Interviewer: What surface of the target does this minibinder cover?

Designer: A mostly helical patch, with neighbouring strands and loops, on an HTH iclR-type domain-containing protein from Acinetobacter. The binder, 86 residues long, meets it mainly through its first two helices. Every structure and binding effect here is a computer prediction, not a measurement.

Interviewer: The target sequence is: MNPNQKSVSNQVLAVGRTIGVLKFAVNETKPFQVSDVAKSVNDVNSFTVLRYIKTLIELGYIEKTTCFKYQATSLAKELINVSH

The starting binder is: DPEIERIFTAIEDYIHDLYELLIERPGALSAEDKKTLKKIKATLLSLLDKMEKMTAKERAAHKKEIKRIAEENGKILKAIKARANQ

Computed backbone of the complex, before any changes:
Amino acid sequence: MNPNQKSVSNQVLAVGRTIGVLKFAVNETKPFQVSDVAKSVNDVNSFTVLRYIKTLIELGYIEKTTCFKYQATSLAKELINVSH
Amino acid sequence: DPEIERIFTAIEDYIHDLYELLIERPGALSAEDKKTLKKIKATLLSLLDKMEKMTAKERAAHKKEIKRIAEENGKILKAIKARANQ
């Protein structure tokens, strides 16, 4: 397969998986670990979860807490849990 | 423990590099380097899983081993990354 097709397919999958991690994070009431995400979100494992968490931190939607845990920011909660 | 937190941050950065190399641009890797990176990936993910399950006291007790594993694999990863970027 050519590199452009493979690259585009990986981007589409990465977007869907990143959104899945974001939705998980917003729905958590306590700080969570990588393994918590890997158990609960389809088509992700610890390897991909860590990559997507890093992206979401860079975008301001997830933040690190102490003790090797993460949580959704208020920005993420507003984005996902819009009240009408 | 600030040293454990630095090691954890380093491993997170290595996982990011592993993803970029193995998933986003595997064509930049020789077959041998790809095999080595897969071993590093397995080792570092196993280490993270163990650290995640440890208490703070347990991480401190195993700090020297945690640091050695992370640094050894980090050196090899950096060398492969440098080759892939040439």

Each mutant is compared with the template, the best design so far. What's the binding verdict on L48F?

Designer: Favorable: stronger predicted binding. Leu48, in binder helix 2, rests against the target's Leu50. Phenylalanine keeps that contact and also reaches target Val34, so the larger ring probably fills this hydrophobic spot more fully. Binder His16 also shifts from target Arg51 to Leu50. This mutant becomes the template.

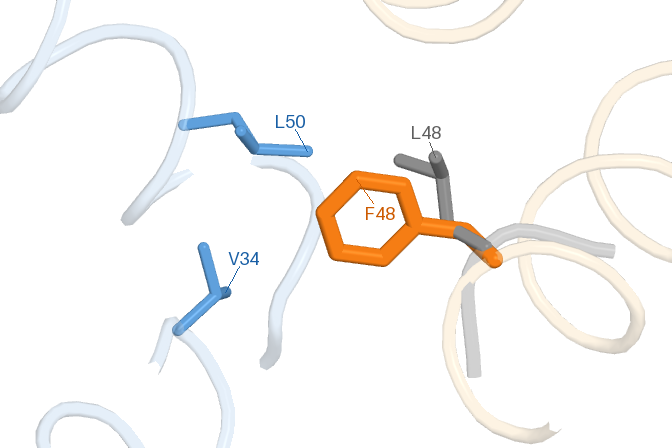
L48F beside target Val34 and Leu50, with the old side chain gray, the new one orange and target residues blue. Each close-up shows one of several predicted models, with close polar atoms joined by dashes; a bond that most other predictions lack is treated as absent in the text.

Interviewer: Is the Y19N mutant going to bind the target worse?

Designer: Yes, far worse, by prediction. Tyr19, in binder helix 1, lies across target Phe47, Thr48 and Arg51. Asparagine still touches Phe47 and Arg51 but loses Thr48, and binder His16 leaves Leu50. A small polar amide seems a poor substitute for a broad ring here.

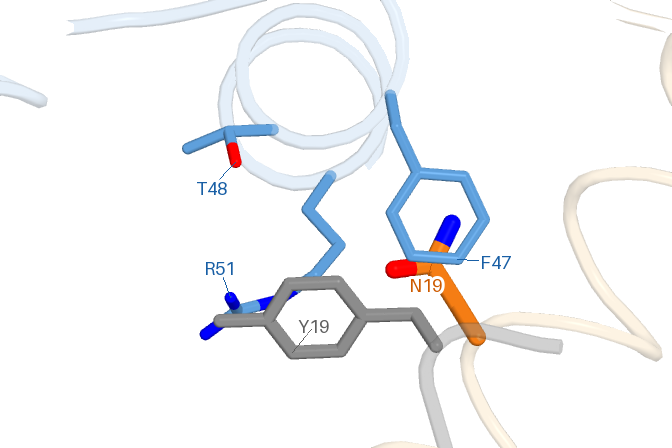
Y19N with target Phe47, Thr48 and Arg51.

Interviewer: Suppose E12A were introduced. What would happen to binding?

Designer: It would probably weaken sharply. Glu12, in helix 1, forms a salt bridge with target Lys64 and a hydrogen bond with Tyr70, both on strands. Alanine can make neither and only grazes Leu50. Binder Asp13 gains a salt bridge to target Lys54, but that apparently cannot compensate.

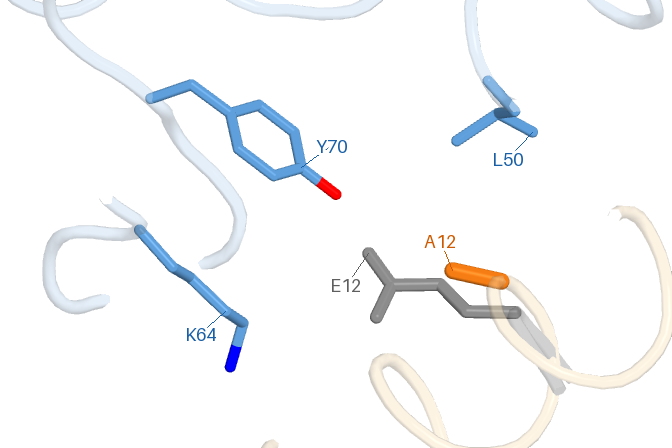
E12A with target Leu50, Lys64 and Tyr70.

Interviewer: What's the verdict on I15Y?

Designer: Unfavorable: much weaker predicted binding. Ile15, in helix 1, sits against target Phe47 and Leu50. Tyrosine touches both too, but binder His16 loses Leu50 and Lys54, and binder Ile23 loses Phe47. The bulky ring may be pushing its own helix out of place.

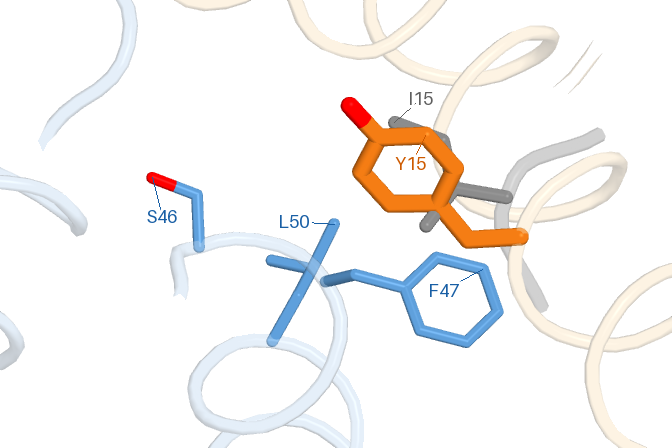
I15Y with target Ser46, Phe47 and Leu50.

Interviewer: Does L45W bind worse?

Designer: Yes, it is expected to bind far worse. Leu45, in helix 2, contacts target Ser46 and Phe47, as does tryptophan. Although binder Glu12 and Asp13 gain contacts, His16 and Ile23 come away from target Leu50 and Phe47, respectively. That suggests too little room for so large a side chain.

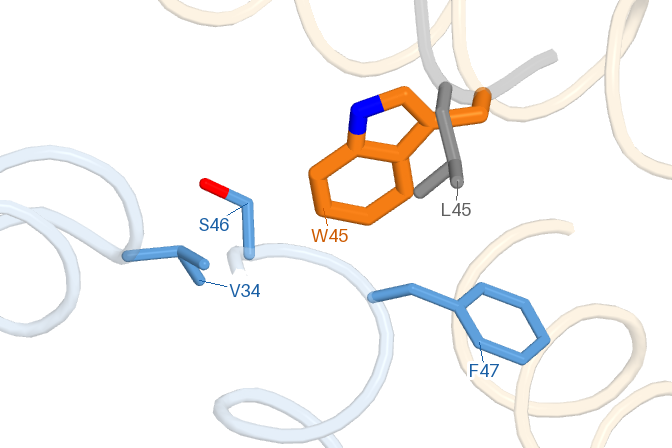
L45W with target Val34, Ser46 and Phe47.

Interviewer: And if I23V were introduced?

Designer: Probably little change at all. Ile23, in helix 1, leans on target Phe47, which the shorter valine hardly reaches. That contact seems to matter little, and the template keeps isoleucine.

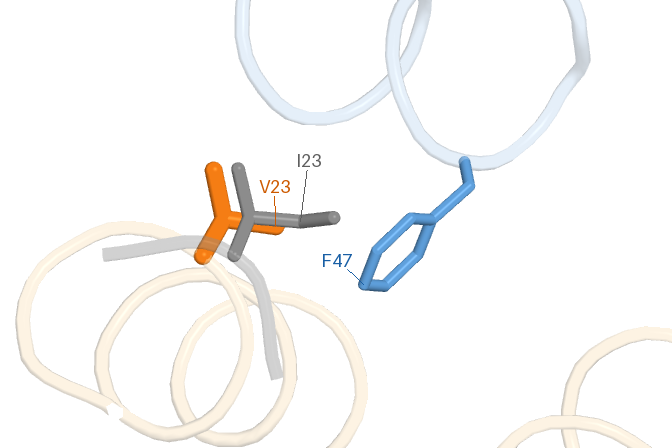
I23V with target Phe47.

Interviewer: What's the verdict on F8I?

Designer: Favorable: the prediction is stronger binding. Phe8, in helix 1, contacts Phe68 on a target loop. Isoleucine touches both Phe68 and Cys67, and binder Phe48 now reaches Phe68 too. The smaller, branched side chain may let the loop nestle closer. The gain comes despite binder Glu12 losing its hydrogen bond to Tyr70, which hints that its salt bridge matters more. The template now carries L48F and F8I.

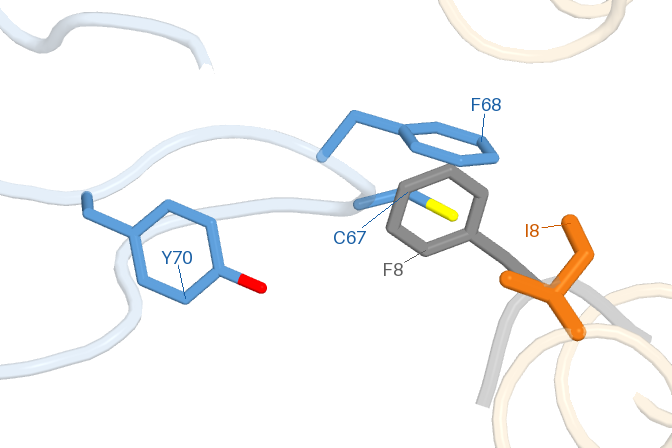
F8I with target Cys67, Phe68 and Tyr70.

Interviewer: Is L45K going to bind worse?

Designer: Yes, far worse in the model. Lysine keeps target Phe47 but trades Ser46 for Asn45. Binder Ile15 and His16 lose target Leu50, and Tyr19 loses Phe47. A charge probably sits badly in this hydrophobic cluster. Together with the tryptophan result, this suggests binder position 45 wants a medium-sized nonpolar residue.

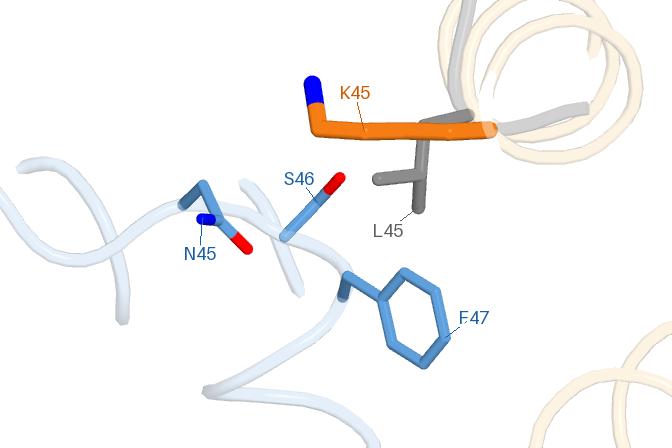
L45K with target Asn45, Ser46 and Phe47.

Interviewer: Suppose we introduce E52W. What happens?

Designer: Binding would likely weaken a great deal. Glu52, in helix 2, hydrogen-bonds to the backbone of target Val34 and Ser35 and to the Ser35 side chain, with a backbone hydrogen bond to Gln33 as well. Tryptophan preserves the packing against Gln33, Ser35 and Phe68 but none of those bonds, which likely explains the drop.

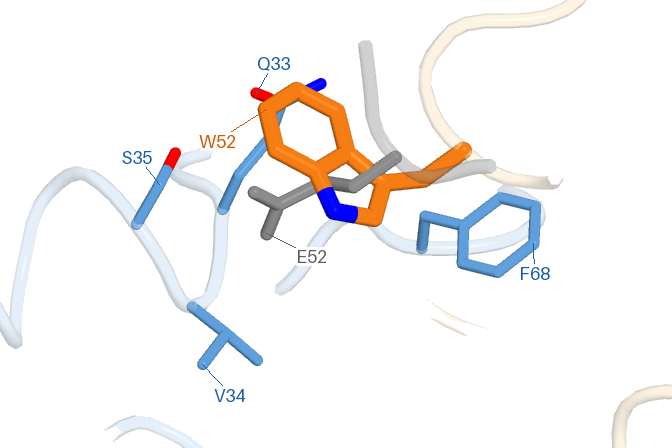
E52W with target Gln33, Val34, Ser35 and Phe68.

Interviewer: What's the verdict on L18V?

Designer: Indifferent: no real change is predicted. Leu18, in helix 1, touches target Phe47, and valine does too. Either nonpolar side chain seems adequate, so leucine stays.

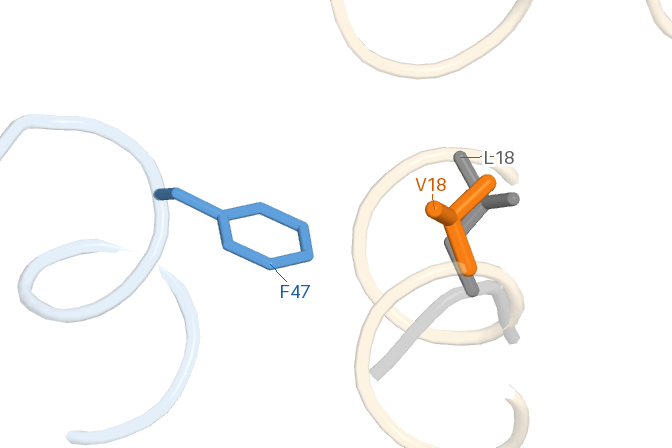
L18V with target Phe47.

Interviewer: Will E52I bind worse?

Designer: Yes, much worse, according to the prediction. Isoleucine loses all of glutamate's hydrogen bonds and retains only target Phe68, while binder Phe48 slips off Val34. As with tryptophan, binder Glu12 regains its bond to Tyr70, but nonpolar contact apparently cannot replace the polar network.

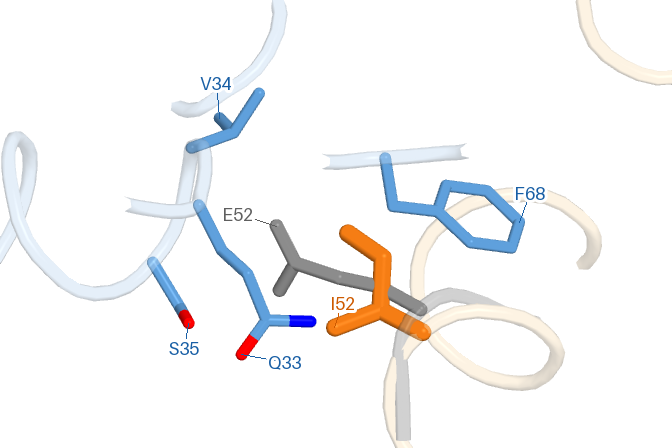
E52I with target Gln33, Val34, Ser35 and Phe68.

Interviewer: What would E65D do to binding?

Designer: Probably very little. Position 65 is in binder helix 3, where neither glutamate nor aspartate makes lasting contact with the target. The replacement keeps the charge too, and isn't carried forward.

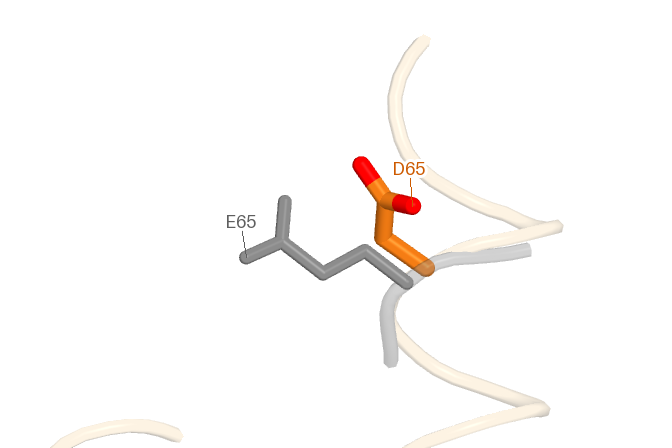
E65D, with no target residue close enough to be drawn.

Interviewer: What's the verdict on H16N?

Designer: Indifferent: predicted binding holds about level. His16, in helix 1, touches target Leu50 and Lys54, while asparagine keeps only Lys54. So the loss of that Leu50 contact in several earlier mutants is probably not, by itself, why they suffer.

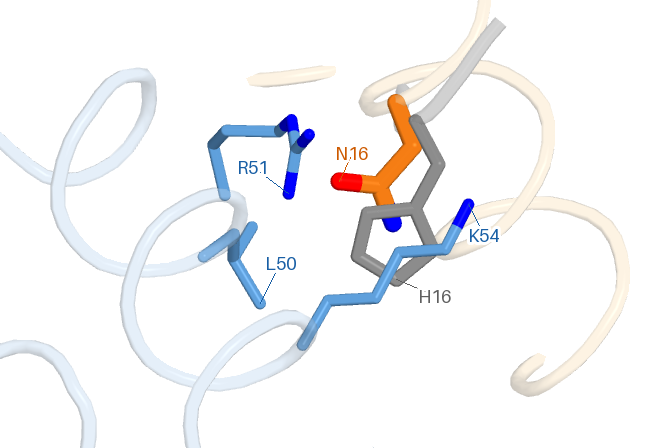
H16N with target Leu50, Arg51 and Lys54.

Interviewer: Is T9D going to bind worse?

Designer: No, it is expected to bind about equally. In the template, Thr9 of helix 1 has no persistent target contact. Aspartate adds a salt bridge to target Lys64, but binder Glu12 already pairs with that lysine, so another acid may add little. Threonine stays.

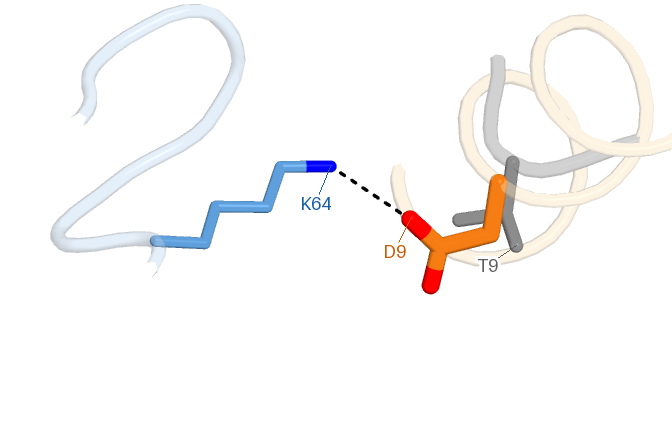
T9D with target Lys64.

Interviewer: Suppose E52D were introduced. What then?

Designer: Binding would probably weaken, though less than with tryptophan or isoleucine. Aspartate keeps the charge and still hydrogen-bonds to target Gln33 and Ser35, but loses the bonds to the Val34 and Ser35 backbone. Binder Tyr19 also loses Thr48. Being one carbon shorter, aspartate seems to lack the reach.

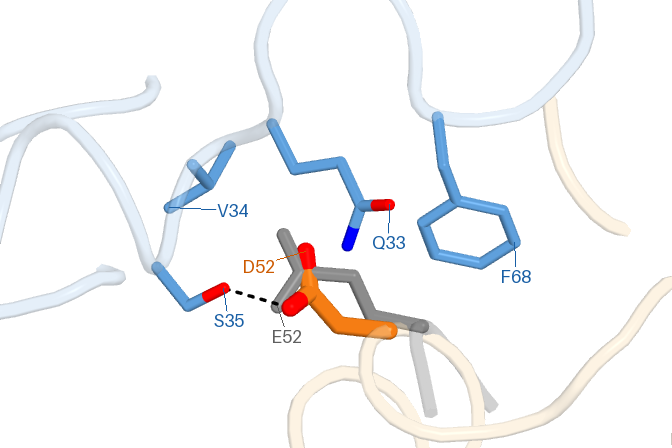
E52D with target Gln33, Val34, Ser35 and Phe68.

Interviewer: What's the verdict on H16L?

Designer: Indifferent: no real change in computed binding. Leucine keeps target Leu50 and Lys54 and adds Arg51. Meanwhile, binder Glu24 loses its salt bridge to Arg51 and Phe48 loses Leu50, so gains and losses may cancel. Histidine stays, though the position appears tolerant.

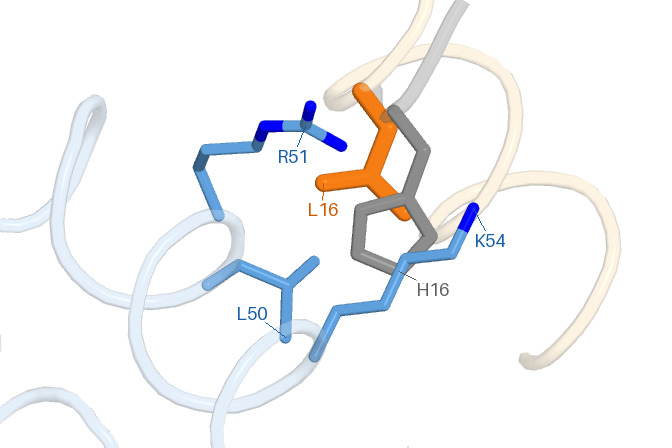
H16L with target Leu50, Arg51 and Lys54.

Interviewer: Which design comes out best overall?

Designer: The one carrying L48F and F8I. It is predicted to bind far better than the starting design, with a confidently modelled interface.

Its sequence is: DPEIERIITAIEDYIHDLYELLIERPGALSAEDKKTLKKIKATLLSLFDKMEKMTAKERAAHKKEIKRIAEENGKILKAIKARANQ

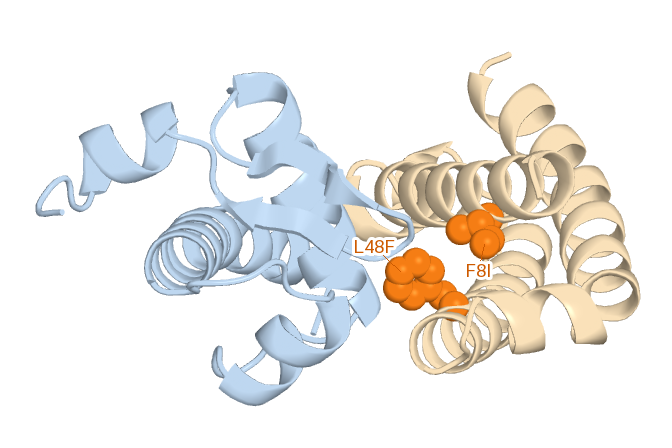
The whole final complex, with the target pale blue, the binder pale orange and the side chains that differ from the start as orange spheres.

Interviewer: So what does this target want from a binder?

Designer: The predictions favor well-fitted hydrophobic packing around target Phe47, Leu50 and Phe68. On the binder, that means medium-sized nonpolar side chains at Ile15 and Leu45, a broad ring at Tyr19, phenylalanine over leucine at 48, and isoleucine over phenylalanine at 8. They also favor two polar anchors: binder Glu12 paired with target Lys64, and Glu52, long enough to reach the backbone of target Val34 and Ser35.

Binder positions 9, 16, 18, 23 and 65 tolerate the replacements tried, without predicted gain. The changes to avoid are bulky rings at 15 or 45, a positive charge at 45, a small polar residue at 19, removing the acid at 12, and a shorter or nonpolar side chain at 52.